# Substitutions in a minibinder against a phage tail protein

The target is a bacterial phage tail protein.

Target sequence: MALEGMIAEVKLFAGNYAPQNWAFCDGKLLPISQHQALYSILGTSYGGNGTTNFQLPDLRGRTPVGAGNGPGLQTVQVGQKGGRETLTLGIPNLPSHSHTATSTTNLSISANSNDGNTKSPDGNYLSASVYQKDRSTTVPILTYTDSKGGATLNADSISGSVDVNIGNTGNGQPVPIRQPYQGMHYIICLNGTYPPRD

Starting binder sequence: SRELFLKLTTELIEIFNDLRDKYPSDEEQKEYNEFANITFDVMIEYFKEGRFKTLSEFADLLEEYIKENGLGKYKKYAKDVLKAMRAR

Predicted complex (target, then binder):
């Protein structure tokens, strides 16, 4: 005895074959000539050309959703497909955030212990101060001391910039968003009691 | 004959059903279904004109129709469907 049903009725079924007069909801095309009663109910809502064939629902990997316009919700049309198994996040999908960066700067002023040989600072180094008295005589000038005092050079005497580059992180891989699930079949009644109209 | 038409239609439906899952993306499924609709429309017209009696004969006509009407968009689906039609 075949499983009794109403034509176009959809049920969950845990078996591994479709019962007599039922088919899996696997999106197959059916000939209208052999399934006129089912076609009169489904039409081409799930596909097909409407002259020789029409398509069954394809519920493999899909959860049915009530069709219509629920208050405060977007409209769902019969046969409409939607949703995603994964979500790829972009910059607009992240909260505002920042990264802390720290840097260590080591500065030194290069100098030469030898006697100076030029008066121009441009492109040169500090060196031992001397006075060139004549062709063969230099006189040392005591410019340096071995203890720290309280004076500082003008703040503008040293200028520069520090570039801190923070590299990218994350690679945009899709995030799975499907809940834990257990697969069963949806079956649809091909032959049975025709649904009464009111 | 009406019986021949229904037999050939059923066989063509089986071919499209057997191959559909080979094209899994949403865009591919849309294009595959468009190609299926075109194929059945051409089949109806050409059968009324008496141009074929087997799916193998229809495959030759369909291949020519695709070329003449610039349907290269469906080439990957046509390749598989035409092969299946000729194997039957």
């Amino acid at each position: 005895m075949a499983l009794e049903g109403m034509i176009a009725e959809v049920k969950l079924f845990a078996g591994n074959y479709a019962p007599q007069n039922w088919a899996f909801c696997d999106g197959k095309l059916l000939p209208i000539s052999q399934h006129q009663a089912l076609y009169s109910i489904l039409g081409t809502s799930y596909g097909g050309n409407g002259t020789t064939n029409f398509q069954l629902p394809d519920l493999r990997g899909r959860t049915p959703v009530g069709a219509g316009n629920g208050p405060g919700l977007q409209t769902v049309q019969v046969g409409q497909k939607g949703g995603r198994e994964t979500l790829t996040l972009g910059i607009p999908n992240l909260p505002s955030h920042s990264h802390t960066a720290t840097s260590t700067t080591n500065l030194s002023i290069s100098a030469n212990s030898n006697d100076g040989n030029t008066k121009s600072p441009d492109g040169n180094y500090l060196s031992a101060s001397v006075y060139q008295k004549d062709r063969s005589t230099t006189v040392p000038i005591l410019t340096y001391t071995d203890s720290k005092g309280g004076a500082t050079l003008n703040a503008d005497s040293i200028s520069g910039s520090v570039d801190v580059n923070i590299g990218n992180t994350g690679n945009g891989q899709p995030v799975p968003i499907r809940q834990p699930y257990q697969g069963m079949h949806y079956i649809i009644c091909l032959n049975g009691t025709y649904p009464p109209r009111d | 004959s009406r019986e021949l038409f229904l037999k050939l239609t059923t066989e063509l439906i089986e071919i499209f059903n057997d191959l559909r899952d080979k094209y899994p993306s949403d865009e591919e499924q849309k294009e595959y279904n468009e190609f299926a609709n075109i194929t059945f429309d051409v089949m109806i017209e050409y059968f009324k004109e008496g141009r074929f009696k087997t799916l193998s004969e229809f495959a030759d006509l369909l291949e020519e129709y695709i070329k003449e009407n610039g349907l290269g968009k469906y080439k990957k689906y046509a390749k598989d469907v035409l092969k299946a039609m000729r194997a039957r």

All structures and outcomes here are computed predictions, not measurements.

## L6V/F16N

In the binder's first helix, L6 grazes target S33 and F16 grazes target L29. This candidate is predicted to reduce affinity. Both replacements keep those marginal contacts, but binder T9 stops packing against target T52. The smaller side chains may support the helix less well.

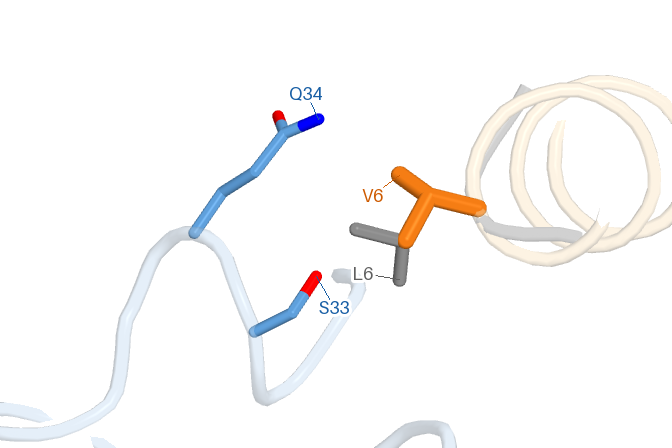
L6V near target S33 and Q34, with the old side chain gray, the new one orange and target residues blue. These views use one predicted model apiece and draw its polar contacts as dashes; a bond that most other predictions lack is treated as absent in the text.

## L6Y/R20I/D26N

Binder L6 and D26 lightly touch target S33 and R62, respectively, while binder R20 packs against target G27 and hydrogen-bonds to its backbone. The substitutions produce a modelled loss in binding. Y6 now rests against S33, but isoleucine cannot reproduce the hydrogen bond to G27, which may outweigh that gain.

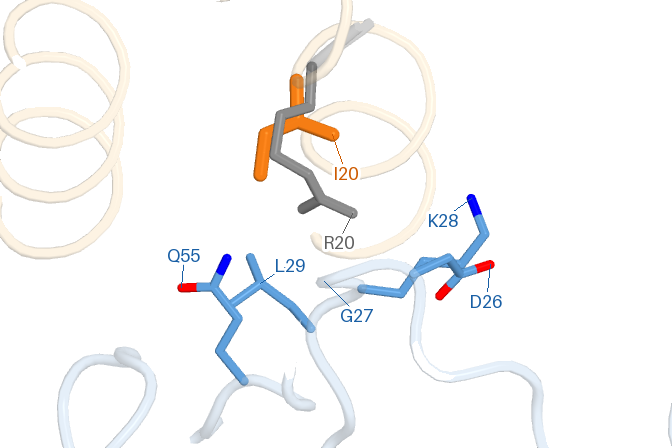
R20I beside target G27 and Q55.

## F5W/N33R/N37Y

Binder F5 packs against target T52; in the second helix, N33 brushes target Q55 and N37 rests on target N49. The predicted result is much poorer binding. No reliable complex emerges, so crowding by three larger side chains is only a possible explanation.

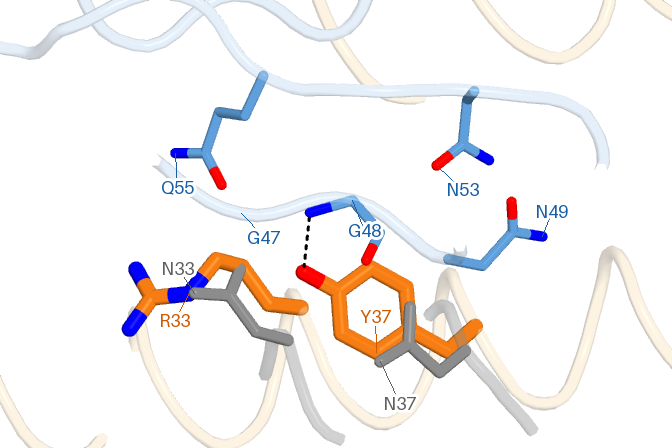
N37Y and N33R near target N49, N53 and Q55.

## N17E/F40S/I44A

Binder N17 lies against target K28 and L29, hydrogen-bonding to the L29 backbone. Binder F40 skims target L29, N49, T52 and N53, and binder I44 packs on T52. Modelled recognition of the target is far poorer, with no dependable placement. Glutamate lacks asparagine's hydrogen-bond donor, and the other substitutions remove hydrophobic bulk; either could contribute.

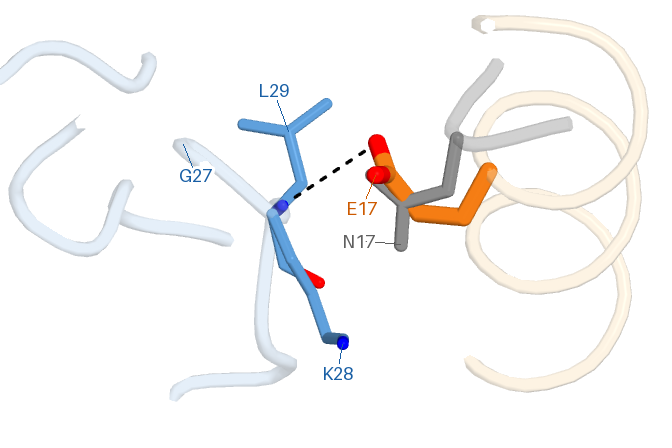
N17E beside target G27, K28 and L29.

## D41N/V42T/F58Y

Binder D41 just reaches target N49, while V42 and third-helix F58 make no lasting target contact. There is reason to expect stronger binding, and this candidate becomes the parent sequence. N41 hydrogen-bonds to N49, and binder N37 gains a bond to that residue's backbone. An amide that both donates and accepts plausibly suits this loop, although D41N is not tested alone.

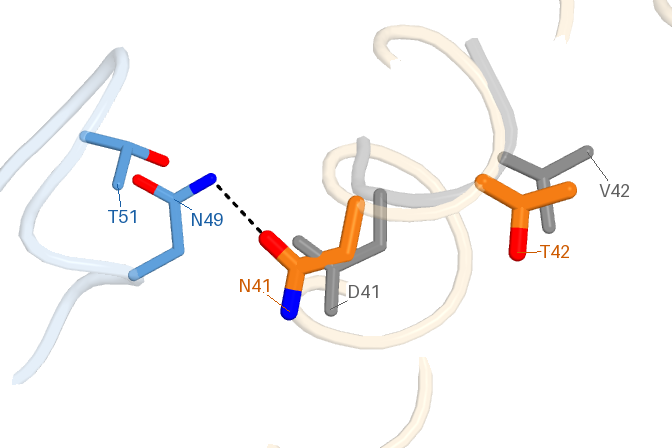
D41N and V42T near target N49 and T51.

## R20V/N37A

Binder R20 hydrogen-bonds to the backbone of target D26 and G27, and binder N37 to that of target N49. These substitutions are a large predicted setback, leaving the binding position uncertain. Neither new side chain can hydrogen-bond, so two anchors are probably lost together.

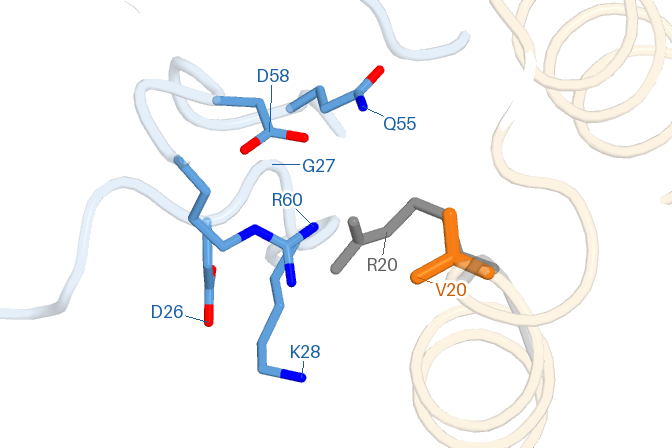
R20V overlaid on the parent pose, near target D26, G27 and R60.

## I13R/F16K/N37V

Binder I13 nestles against target L29, P31 and N53, F16 grazes L29, and N37 bonds to target N49. The variant is predicted to lower affinity sharply, and no credible complex forms. Placing positive charges by nonpolar L29 and P31 is probably costly, as is removing the N37 amide.

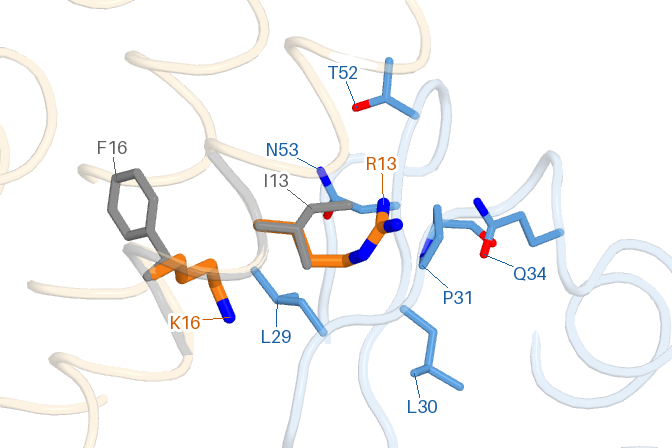
I13R and F16K overlaid on the parent pose, near target L29, P31 and N53.

## T10D/M43E

Binder T10 makes slight contact with target Q34, and M43 has no stable target contact. The pair produces a computed gain in binding and joins the parent sequence. D10 hydrogen-bonds to Q34, and binder F40 now packs against target L29 and N53. A carboxylate is a good acceptor for glutamine's amide, though M43E may contribute indirectly.

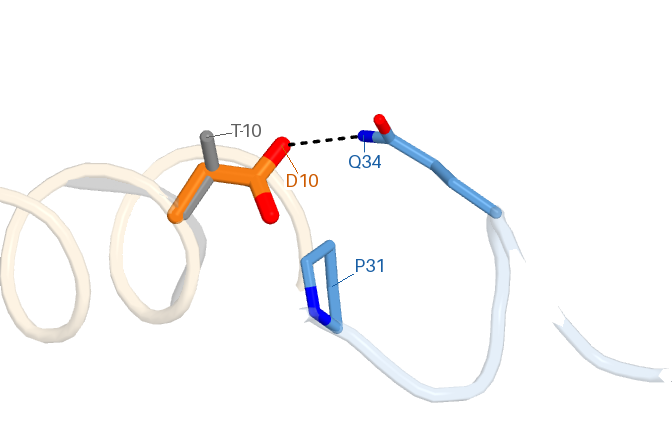
T10D beside target P31 and Q34.

## D10F/D21A

Binder D10 bonds to target Q34, and binder D21 forms a salt bridge with target R60. The prediction is much poorer binding, without a trustworthy pose. Losing a carboxylate at each of two separate polar contacts is the likely cause.

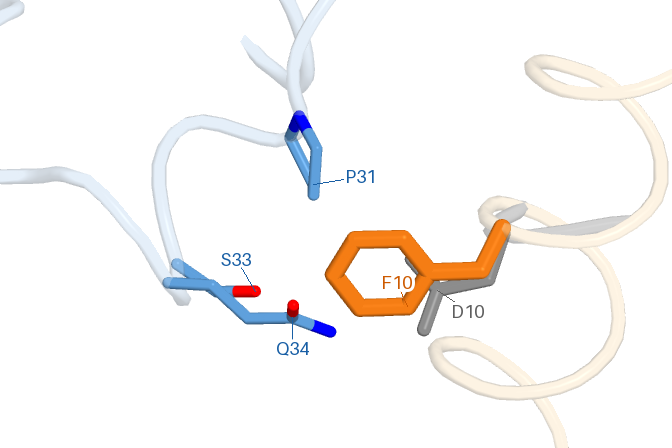
D10F overlaid on the parent pose, near target P31, S33 and Q34.

## R20Y/N33S/I44M

Binder R20 bonds to the target G27 backbone, N33 brushes target Q55, and I44 packs against target T51 and T52. Predicted recognition is about the same, and the parent sequence is kept. Y20 rests on target G27 and D58 and hydrogen-bonds to D58, while binder Q29 gains a bond to target K81. M44 only grazes T51, so gains and losses may cancel.

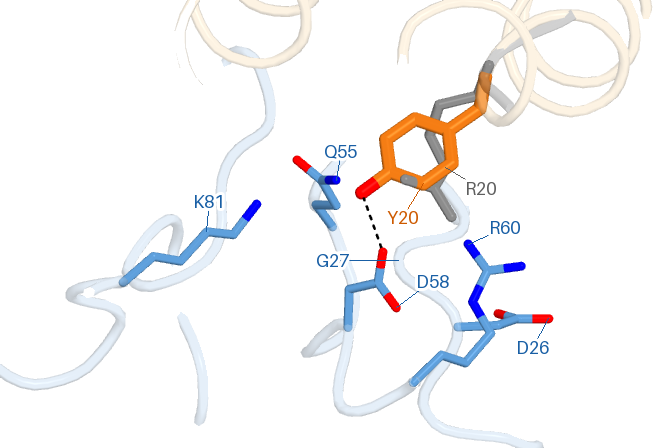
R20Y among target G27, D58, R60 and K81.

## F5E/F40L/I44L

Binder F5 packs against target T52, F40 against L29 and N53, and I44 against T51 and T52. Binding is expected to be weaker. E5 loses steady contact and both leucines touch the target only lightly, although binder D10 gains packing with target P31. Hydrophobic character alone seems insufficient without the right shape.

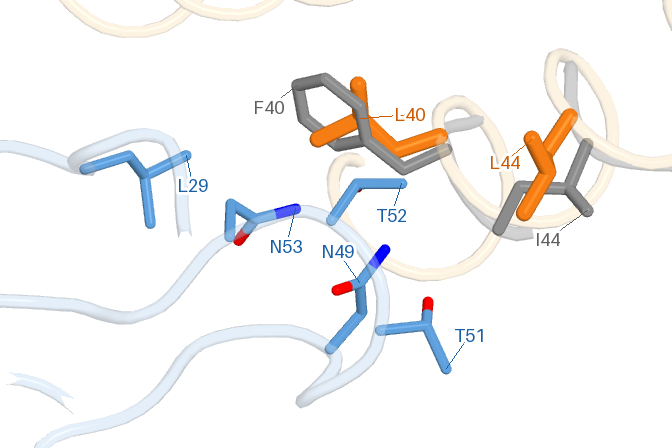
F40L and I44L near target L29, T51, T52 and N53.

## L6M/I13L/I44E

Binder L6 grazes target S33, I13 packs on target L29, P31 and N53, and I44 covers target T51 and T52. This candidate is a modelled setback. M6 and L13 preserve their contacts, but E44 hardly reaches the threonines and binder F40 stops packing on L29. Looser second-helix packing is the likeliest explanation.

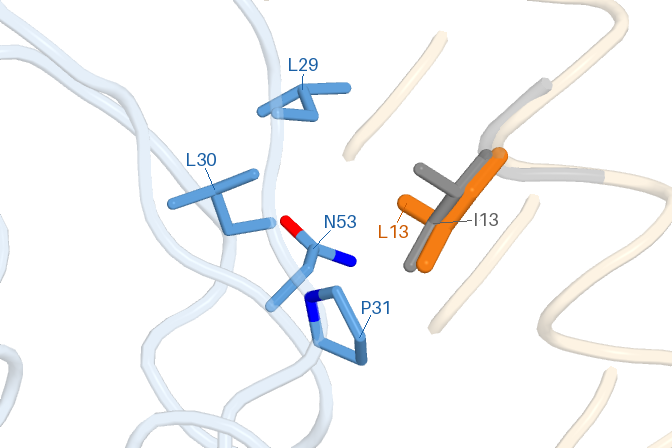
I13L against target L29, P31 and N53.

## F5M/F40E/N41Q

Binder F5 rests on target T52, F40 rests on target L29 and N53, and N41 bonds to target N49. The variant is predicted to reduce affinity greatly and yields no reliable arrangement. Two aromatic rings are lost, a charge is placed by L29, and the longer amide may miss N49; these effects cannot be separated.

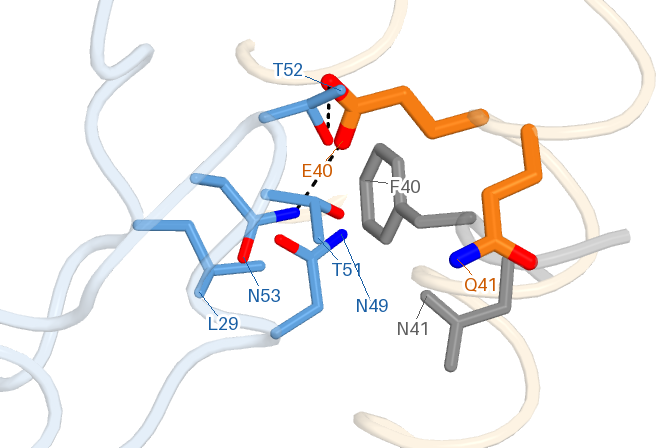
F40E and N41Q near target L29, N49 and N53.

## T9Y/D10Q/I44H

Binder T9 now only skims target T52, D10 bonds to target Q34, and I44 packs on target T51 and T52. The substitutions produce a large computed loss in binding. Y9 packs against target P31 and T52 and hydrogen-bonds to T52 and N53. However, Q10 loses the Q34 bond, H44 makes no steady contact, and binder F5, I13 and F40 each lose packing. The tyrosine may win its contacts by displacing its neighbours.

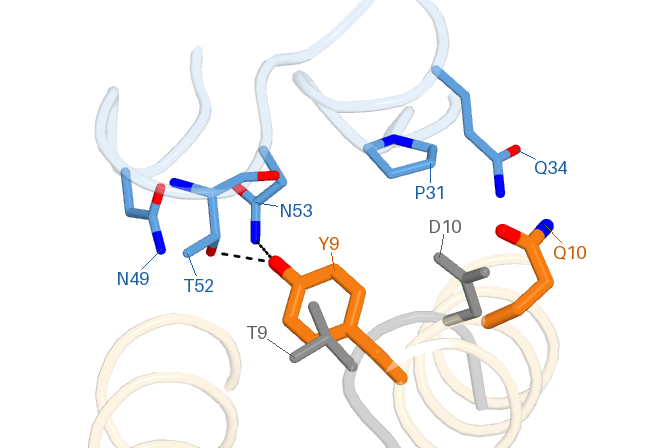
T9Y and D10Q near target P31, Q34, T52 and N53.

## N33K/F40L

Binder N33 brushes target Q55, and F40 packs against target L29 and N53. Poorer binding is predicted. K33 only grazes target Y46 and Q55, while L40 loses L29 and barely reaches N53. Binder R20 gains a salt bridge with target D26 but also nears positively charged target K28. As before, leucine appears to fill the phenylalanine's space poorly.

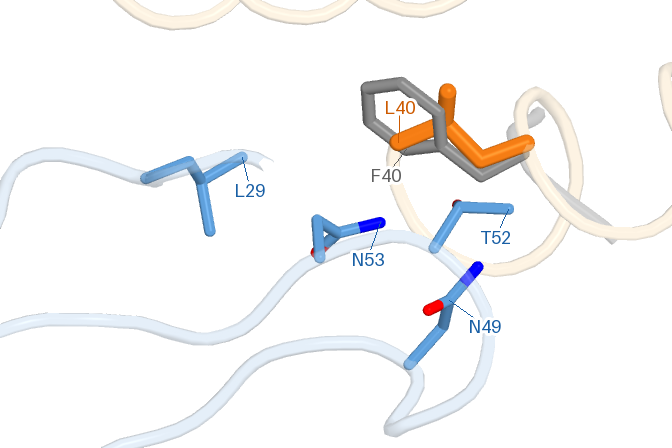
F40L near target L29, N49, T52 and N53.

## D21L/I44L

Binder D21 pairs with target R60, and I44 packs against target T51 and T52. Modelled recognition is far poorer. L21 only brushes R60, and L44 only brushes T51. Because I44L also appears in a milder loss, the broken salt bridge is probably important, though the backgrounds differ.

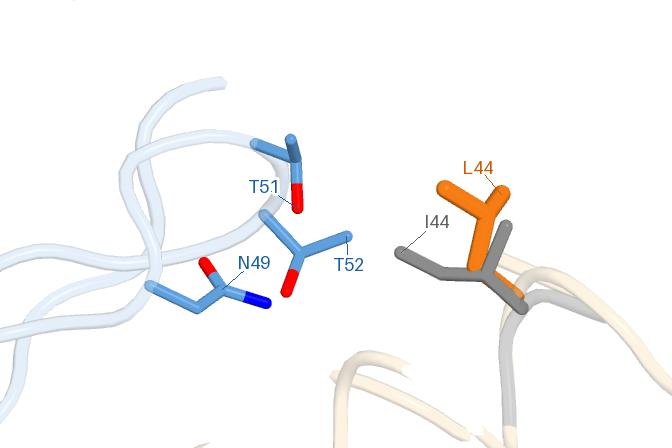
I44L near target N49, T51 and T52.

## F16A/N17Y/N33D

Binder F16 and N33 lightly touch target L29 and Q55, respectively, while N17 packs on target K28 and L29 and bonds to the L29 backbone. Binding is expected to be much weaker, and no convincing complex results. Tyrosine may be too large to replace N17's close backbone contact, while F16A could undermine the binder's own packing.

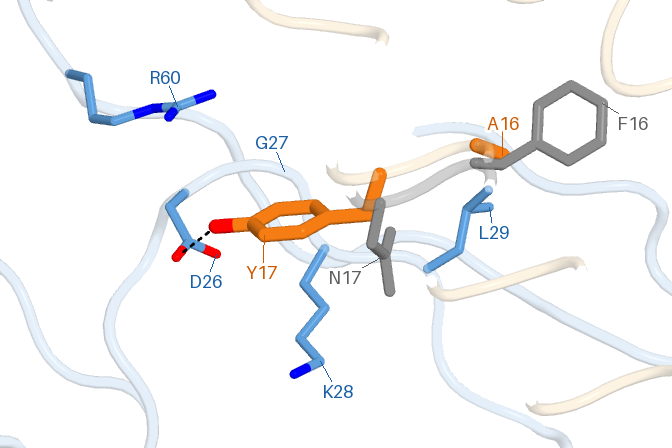
N17Y and F16A near target G27, K28 and L29.

## The final design and what the target favors

The best design carries T10D/D41N/V42T/M43E/F58Y. It has a confidently modelled interface and is predicted to bind far better than the starting sequence.

Final binder sequence: SRELFLKLTDELIEIFNDLRDKYPSDEEQKEYNEFANITFNTEIEYFKEGRFKTLSEYADLLEEYIKENGLGKYKKYAKDVLKAMRAR

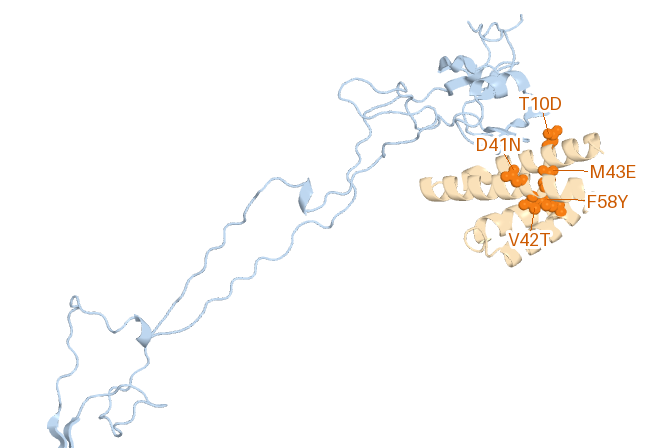
The final complex, with the target pale blue, the binder pale orange and side chains that differ from the start as orange spheres.

The predictions favor a closely fitted hydrophobic patch across two binder helices. Position 13 presents an aliphatic side chain to target L29, P31 and N53, with leucine preserving isoleucine's contacts. Phenylalanine suits position 40, against L29 and N53, while binder F5 and I44 cover target T52, with I44 also reaching T51.

Around this patch, the models favor short polar side chains. Binder N17 bonds to the target L29 backbone, binder N37 and N41 hold target N49, and binder D10 bonds to target Q34. Binder D21 and D26 form salt bridges with target R60 and R62, respectively. Position 20 appears to need a hydrogen-bonding side chain: arginine reaches target G27, and tyrosine, in a neutral candidate, reaches target D58.

The predictions disfavor charges in the hydrophobic patch, smaller residues at position 40, replacement of N17 or N37, and loss of the carboxylates at positions 10 and 21. New contacts offer little when established packing is lost alongside them. Because every candidate combines substitutions, each of these positional preferences remains an inference.